User: The target is the flagellar operon protein TIGR03826 from Alicyclobacillus.

Target sequence: MAIANCRRCGKLYNRVGRDICPDCMKQEDEHLTAIRAYLRQHPLANIYEVSNGTGVPYDEIVQFLRDGRLLLRNNPNMVYPCDRCGTPTQSGRLCANCAKEMARELRPGQRPDGRDRNPGFYSKP

Starting minibinder sequence: NPLRNMSPAARALMRRAERILERARRREISKSAAYRELFRLMREAPTMEEFRMIQSMYMEVGRLN

Co-folded model of the target and the binder:
Amino acid sequence: MAIANCRRCGKLYNRVGRDICPDCMKQEDEHLTAIRAYLRQHPLANIYEVSNGTGVPYDEIVQFLRDGRLLLRNNPNMVYPCDRCGTPTQSGRLCANCAKEMARELRPGQRPDGRDRNPGFYSKP
Amino acid sequence: NPLRNMSPAARALMRRAERILERARRREISKSAAYRELFRLMREAPTMEEFRMIQSMYMEVGRLN
Repeated sequence: MAIANCRRCGKLYNRVGRDICPDCMKQEDEHLTAIRAYLRQHPLANIYEVSNGTGVPYDEIVQFLRDGRLLLRNNPNMVYPCDRCGTPTQSGRLCANCAKEMARELRPGQRPDGRDRNPGFYSKP
Repeated sequence: NPLRNMSPAARALMRRAERILERARRREISKSAAYRELFRLMREAPTMEEFRMIQSMYMEVGRLN
């Protein structure tokens, strides 16, 4: 089925890949361009300042940071919470510490400290 | 006193944020809970000044023991 409703605007469109229509994809690109231009003029802006100055919704800016579509240069003020612990984060879903902890949980035999206790794979009854 | 020139709603918001931070200092709530609640309140800020004040409290959670 090629006809779907755009997840962002609700209009019918021919779906060939993404779940938003071509007009919404173009709007995202325009929003990213505006955000980058604003940050060149205001390099230490926080998310509120960027949202207010560009008209781009706060949640969209957070999502661009999470998806890696917006990258920051020496700006400590554009932060959002790590999904696991809430620590201020600037990219991805998890802060560095939580990302490290998740990687250890998925690969127990590769612990950096050399401990092999209670590996589920080796101890499976 | 940064609260004296605020609307009653803004003052109430700031007191809620301060109470969250104080509970985290007393270890009555976890740092994770404090981060989540303060970020939620940041989104309710009616002005840049309230946003910055709450974000400062949000960042302060990381400095707690």

Model: All structures and effects discussed here are predictions from a structural model, plausible but not verified by measurement.

User: What happens with Met48 to Ser, in the binder's third helix?

Model: This substitution is expected to enhance affinity. Methionine rests against the target's Tyr48 and Glu49. Serine keeps the tyrosine contact and forms a hydrogen bond to Glu49, so a small hydroxyl probably suits this acidic neighbor better than a greasy chain. The mutant becomes the best design so far.

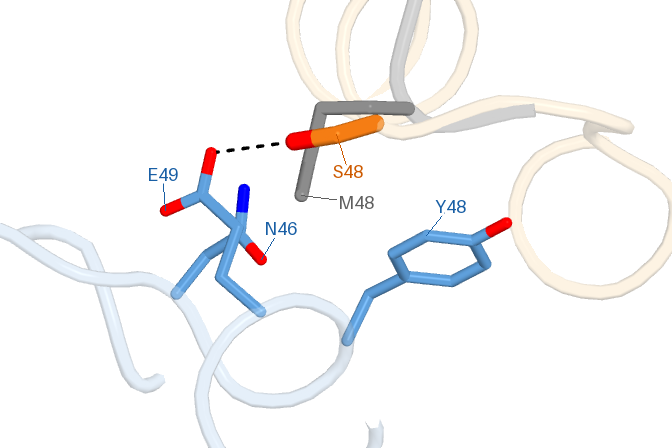
Met48 to Ser near target Tyr48 and Glu49, with the old side chain gray, the new one orange and target residues blue. Dashes in these pictures mark polar contacts in a single prediction; the description keeps to bonds found in a majority of the models.

User: Building on that, what about Ser30 to Tyr, in a binder loop?

Model: Predicted affinity is essentially unchanged. Neither residue makes lasting contact with the target. Binder Ser32 loses its hydrogen bond to the backbone of target Cys85, at no evident cost. Ser30 stays.

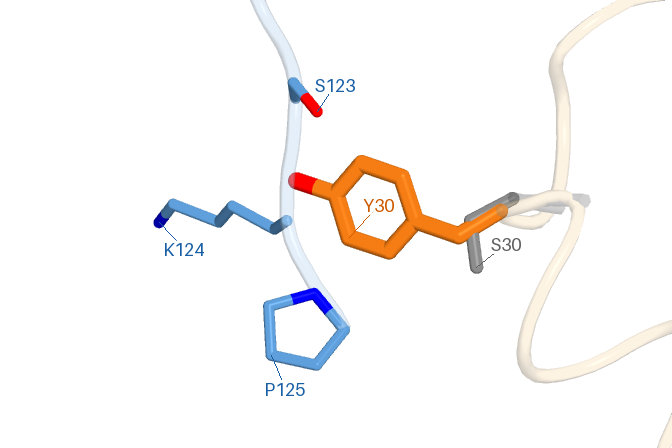
Ser30 to Tyr, with target Ser123, Lys124 and Pro125.

User: And Ala45 to Phe, in the loop before the binder's third helix?

Model: It is computed to be strongly unfavorable. Alanine only grazes target Tyr48, and phenylalanine finds no stable partner. The contacts do not explain so large a loss, though the loop may lack room for a ring. Ala45 is retained.

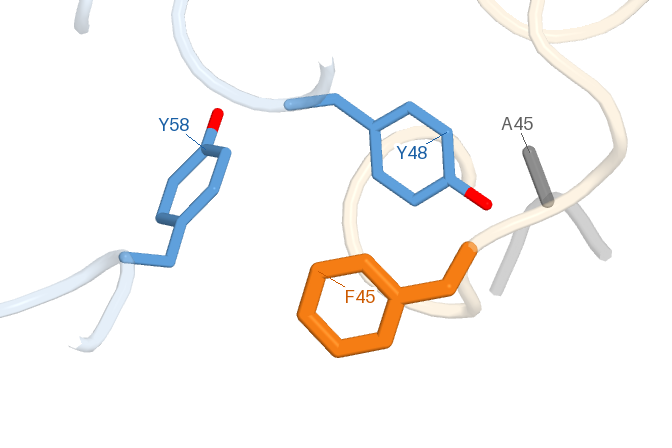
Ala45 to Phe, with target Tyr48 and Tyr58.

User: What does Lys31 to Arg do in the binder's second helix?

Model: The swap is computed to be neutral. It preserves the positive charge, and neither side chain steadily engages the target, so Lys31 remains.

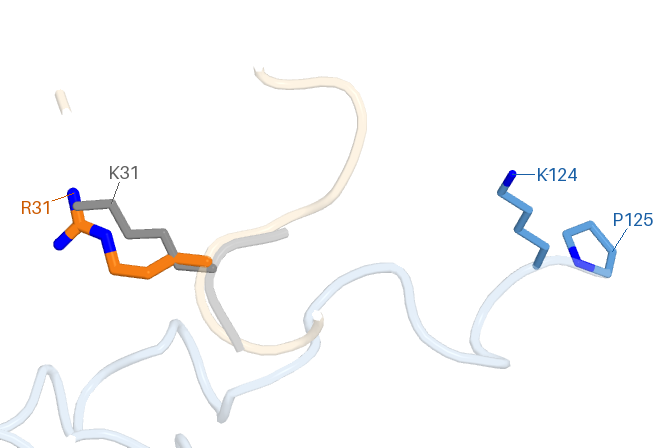
Lys31 to Arg, with target Lys124 and Pro125.

User: How about Arg43 to Glu, farther along that helix?

Model: This mutant is expected to reduce affinity. Arginine lies against target Tyr58 and forms a salt bridge with target Asp59. Glutamate gives up both and puts a negative charge beside the aspartate, probably turning attraction into repulsion. Arg43 is kept.

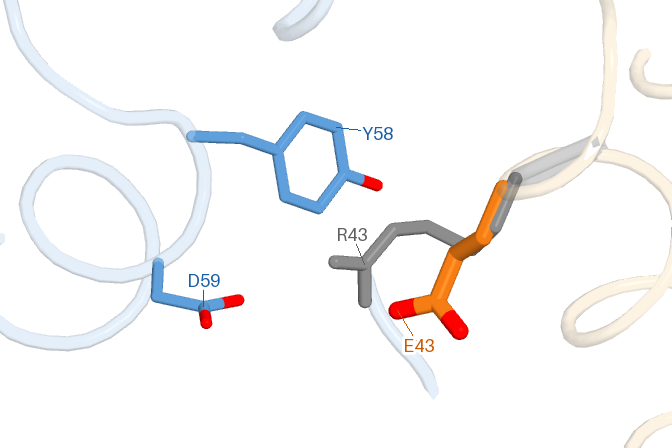
Arg43 to Glu, with target Tyr58 and Asp59.

User: Suppose the binder takes Phe39 to Trp in the second helix, plus Tyr58 to Trp and Met59 to Phe in the third?

Model: Together they leave expected affinity about where it is. Trp39 keeps target Pro81 and trades target Tyr58 for Val62 and Tyr80. Trp58 adds target Val79, Tyr80 and Pro81 but loses the hydrogen bond to the Gly86 backbone. Phe59 reaches target Val79 as well as Pro88. Broader packing may offset the lost bond, but the effects cannot be separated here. The mutant is set aside.

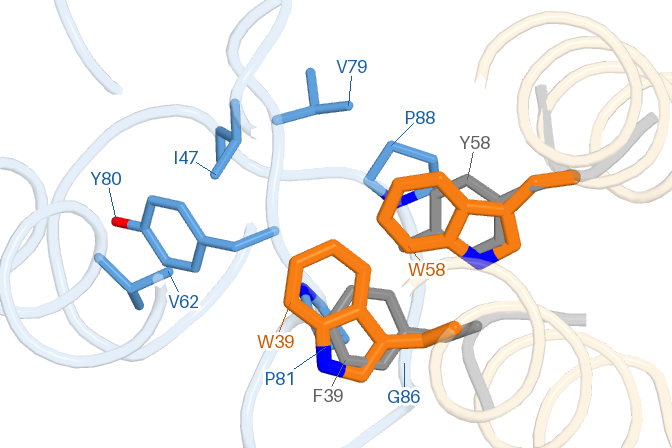
Tyr58 to Trp and Phe39 to Trp, with target Val62, Val79, Tyr80, Pro81 and Pro88.

User: What about binder Arg43 to Tyr?

Model: A large reduction in affinity is expected. Tyrosine still touches target Tyr58 but cannot form the salt bridge with Asp59, and binder Phe39 shifts its contact from target Tyr58 to Tyr80. Both replacements of Arg43 remove the positive charge, suggesting that it matters, although the contacts do not clearly explain why tyrosine fares worse than glutamate. Arg43 stays.

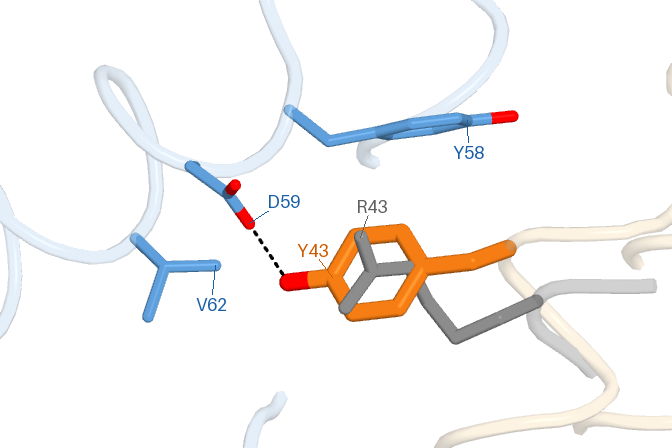
Arg43 to Tyr, with target Tyr58, Asp59 and Val62.

User: And Ser32 to Glu, in the binder's second helix?

Model: No appreciable change in affinity is predicted. Serine's hydrogen bond to the backbone of target Cys85 gives way to simple contact with that residue, so the bond appears replaceable. The best design so far keeps Ser32.

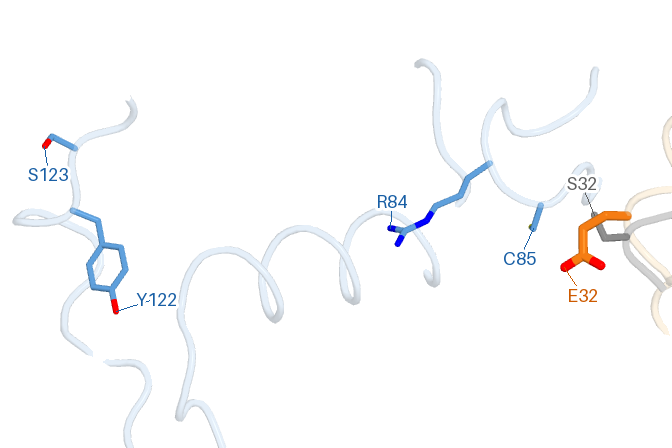
Ser32 to Glu, with target Arg84 and Cys85.

User: How does binder Phe39 to Glu fare?

Model: It is computed to be very unfavorable. Phenylalanine sits against target Tyr58 and Pro81, whereas glutamate retains only Pro81. The binder shifts, and its Ser48 loses the hydrogen bond to target Glu49. A carboxylate is probably costly to bury in this largely nonpolar patch, and the mutant is dropped.

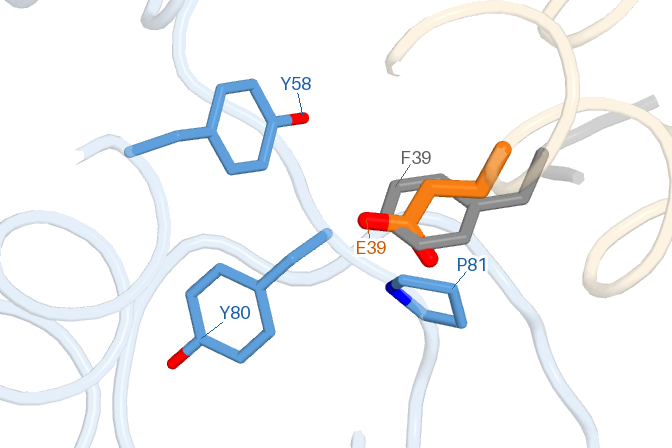
Phe39 to Glu, with target Tyr58, Tyr80 and Pro81.

User: What follows from binder Ser48 to Glu?

Model: The substitution is expected to reduce affinity. Glutamate touches target Tyr48 and Glu49, but places a like charge beside Glu49, where serine offers a hydrogen bond. Repulsion is a likely cause, and binder Ser32 also loses its bond to target Cys85. Ser48 remains.

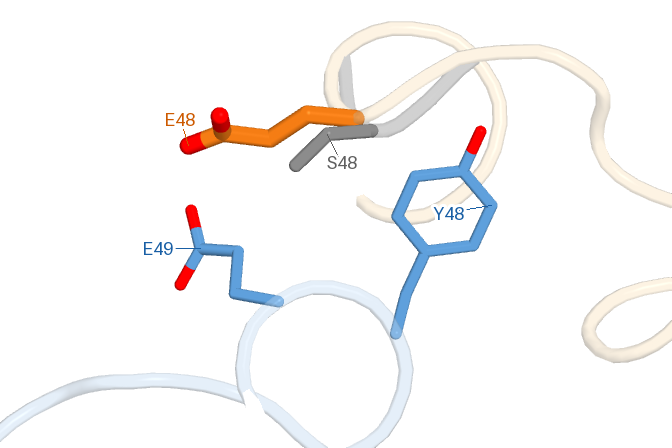
Ser48 to Glu, with target Tyr48 and Glu49.

User: And binder Phe39 to Arg?

Model: This is computed to be severely unfavorable. With the ring that meets target Tyr58 and Pro81 gone, the binder cannot be placed reliably. Both charges do badly here, which suggests a need for a hydrophobic side chain. Arginine is not adopted.

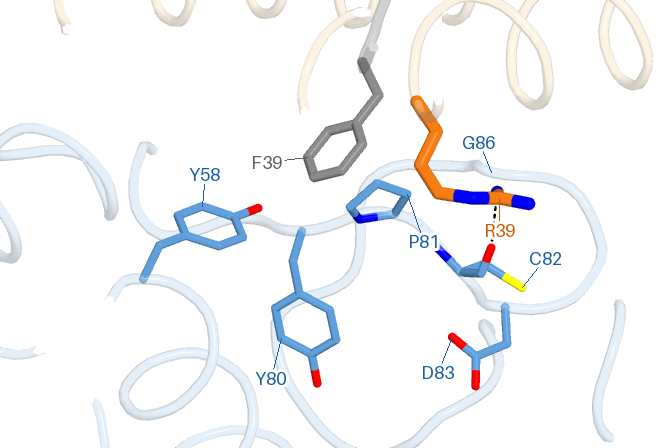
Phe39 to Arg, with target Tyr58, Tyr80 and Pro81.

User: What about Tyr35 to Leu, in the binder's second helix?

Model: Leucine is expected to enhance affinity. Tyrosine spans target Gly86, Thr87 and Pro88, while leucine here touches only Gly86. Binder Tyr58 gains contact with target Val79, and binder Met59 eases off Pro88. The smaller side chain may let its neighbors settle better against this strand, though the contacts alone do not establish that. This is now the best design so far.

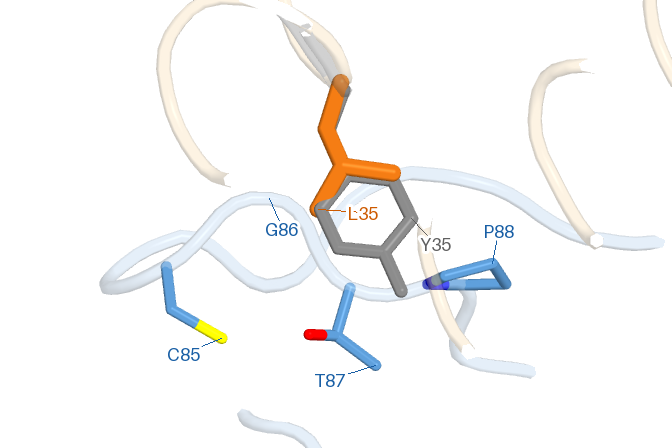
Tyr35 to Leu, with target Gly86, Thr87 and Pro88.

User: What if the binder combines Ala10 to Gly, Phe39 to Trp and Arg52 to Gly, one in each helix?

Model: The combination is computed to be favorable. Position 10 has no lasting target contact either way. Trp39 leaves target Tyr58 and spreads over Val62, Tyr80 and Pro81. Gly52 merely brushes target Asn46, giving up arginine's salt bridge to Glu49 and hydrogen bond to the Leu44 backbone.

The larger ring may fill the nonpolar patch better, but Trp39 also appears in the earlier neutral combination, and no substitution can be credited alone. All three carry forward into the best design so far.

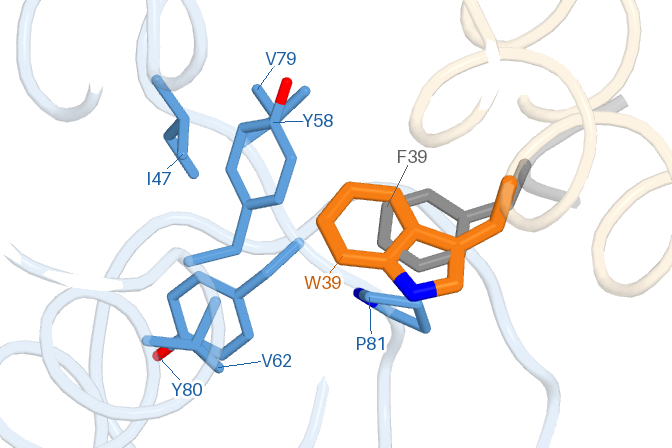
Phe39 to Trp, with target Tyr58, Val62, Tyr80 and Pro81.

User: How do Arg43 to Glu, Ala45 to Ser and Tyr58 to Gln work together in the binder?

Model: They are expected to reduce affinity sharply, and no dependable binding arrangement emerges. Beforehand, Arg43 pairs with target Asp59, Ala45 grazes target Tyr48, and binder Tyr58 lies on Val79 and Pro88 while bonding to the Gly86 backbone. Glu43 is unfavorable alone and probably contributes, while the share of the others is unknown. None is kept.

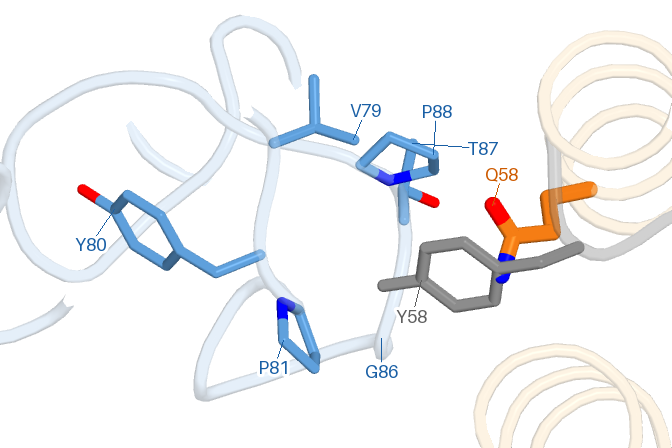
Tyr58 to Gln, with target Val79, Gly86 and Pro88.

User: And binder Ser32 to Val, with Thr47 to Ile in the loop and Phe51 to Leu in the third helix?

Model: This mutant is computed to be highly unfavorable, and its position on the target becomes uncertain. Valine lacks the hydroxyl of Ser32, which bonds to target Cys85. Thr47 only skims target Tyr48, while Phe51 presses against Asn46 and Tyr48. Since position 32 tolerates glutamate, losing the Phe51 ring is a plausible cause, though not an isolated one. The mutant is discarded.

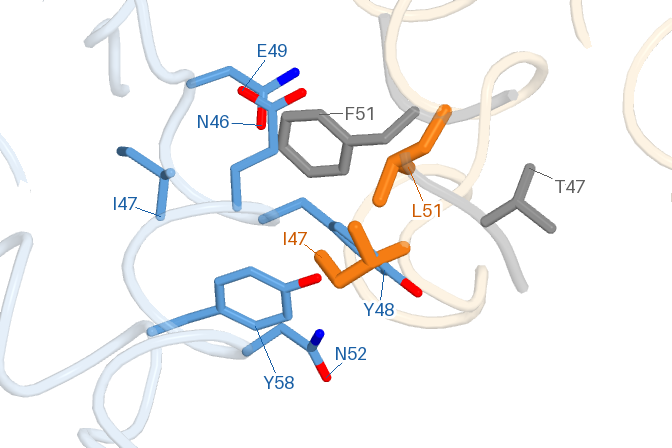
Phe51 to Leu and Thr47 to Ile, overlaid on the earlier design's pose, with target Asn46, Tyr48 and Glu49.

User: What does binder Met59 to Phe do on its own?

Model: Expected affinity stays about level. Methionine lightly touches target Pro76, Val79 and Pro88, and phenylalanine sits more firmly on the latter two. However, binder Leu35 loses its current contact with target Thr87, and binder Gln55 loses Val79, so the changes may cancel. Met59 stays.

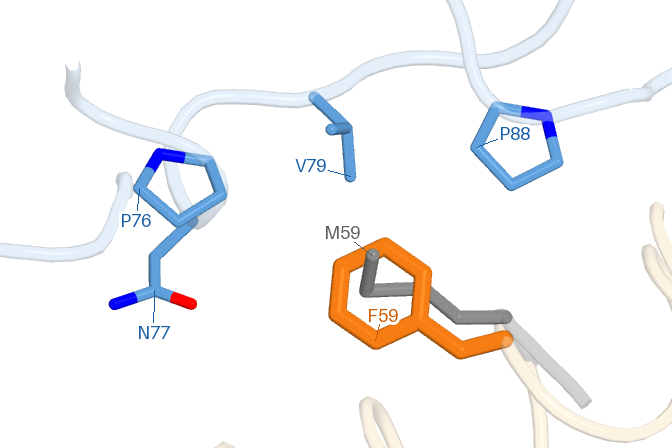
Met59 to Phe, with target Pro76, Val79 and Pro88.

User: How about binder Leu35 to Phe, with the loop substitutions Glu28 to Arg and Pro46 to Lys?

Model: The set is computed to be neutral. Phe35 adds target Pro88 to leucine's Gly86 and Thr87, and position 28 has no steady partner. Position 46 keeps its hydrogen bond to target Tyr48, presumably because the bond uses the binder's backbone. None carries forward.

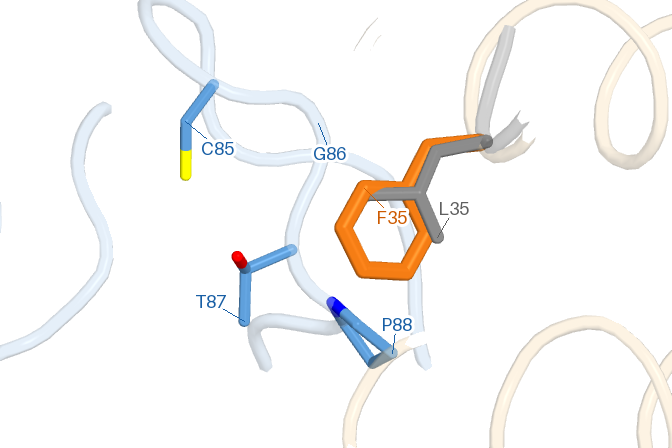
Leu35 to Phe, with target Gly86, Thr87 and Pro88.

User: And Gly62 to Ala, in the binder's third helix?

Model: Little change in affinity is expected. The added methyl firms up a faint contact with target Pro88, but binder Leu35 loses target Thr87 and binder Tyr58 loses Val79, perhaps an even trade. Gly62 remains.

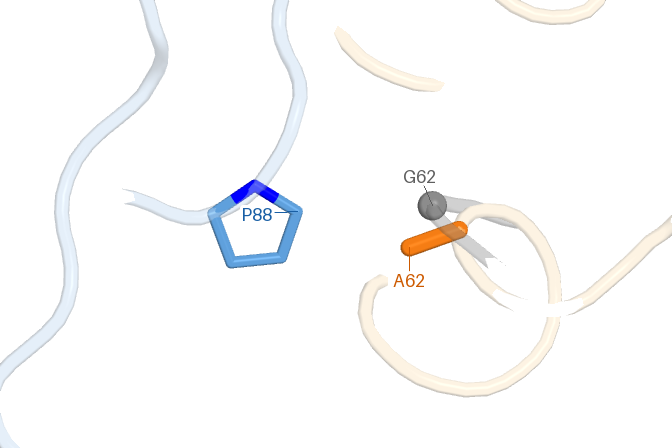
Gly62 to Ala, with target Pro88.

User: What happens with Ser48 to Lys, Phe51 to Leu and Tyr58 to Lys, all in that helix?

Model: They are expected to reduce affinity greatly, leaving no trustworthy placement of the binder. They replace the serine bonded to target Glu49, the ring against Asn46 and Tyr48, and the tyrosine engaging Val79, Gly86 and Pro88. Disturbing several anchors at once is the likely cause, with none singled out. The best design so far is unchanged.

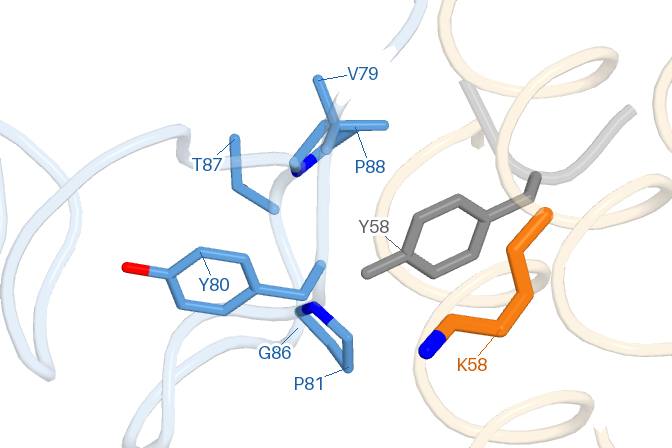
Tyr58 to Lys, with target Val79, Gly86 and Pro88.

User: Which design is best overall, and what does this target want from a binder?

Model: The best carries Ala10 to Gly, Tyr35 to Leu, Phe39 to Trp, Met48 to Ser and Arg52 to Gly. Together these are expected to enhance affinity greatly over the start, and the interface is predicted with confidence.

Final sequence: NPLRNMSPAGRALMRRAERILERARRREISKSAALRELWRLMREAPTSEEFGMIQSMYMEVGRLN

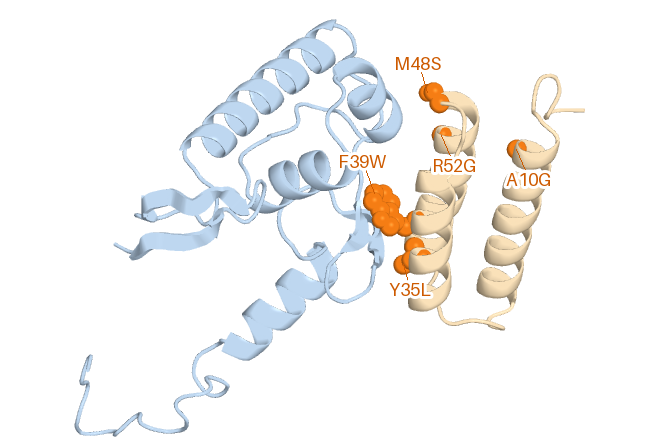
The final complex, with the target pale blue, the binder pale orange and side chains that differ from the start as orange spheres.

The predictions favor a large aromatic at binder position 39, against target Val62, Tyr80 and Pro81. They also favor arginine at 43 to pair with target Asp59, and a small hydrogen-bonding residue at 48 beside target Glu49. At 35, leucine is preferred to tyrosine, though phenylalanine is tolerated in combination.

Aromatics at binder positions 51 and 58 appear worth keeping, on the evidence of combined substitutions only. Hydrogen bonds from binder Ser32, Pro46 and Gln55 to target Cys85, Tyr48 and Asn77, respectively, complete the interface.

The predictions argue against a charge at binder position 39, losing the positive charge at 43, an acid at 48 and a bulky ring at 45. Extra packing at 59 or 62 brings no computed gain.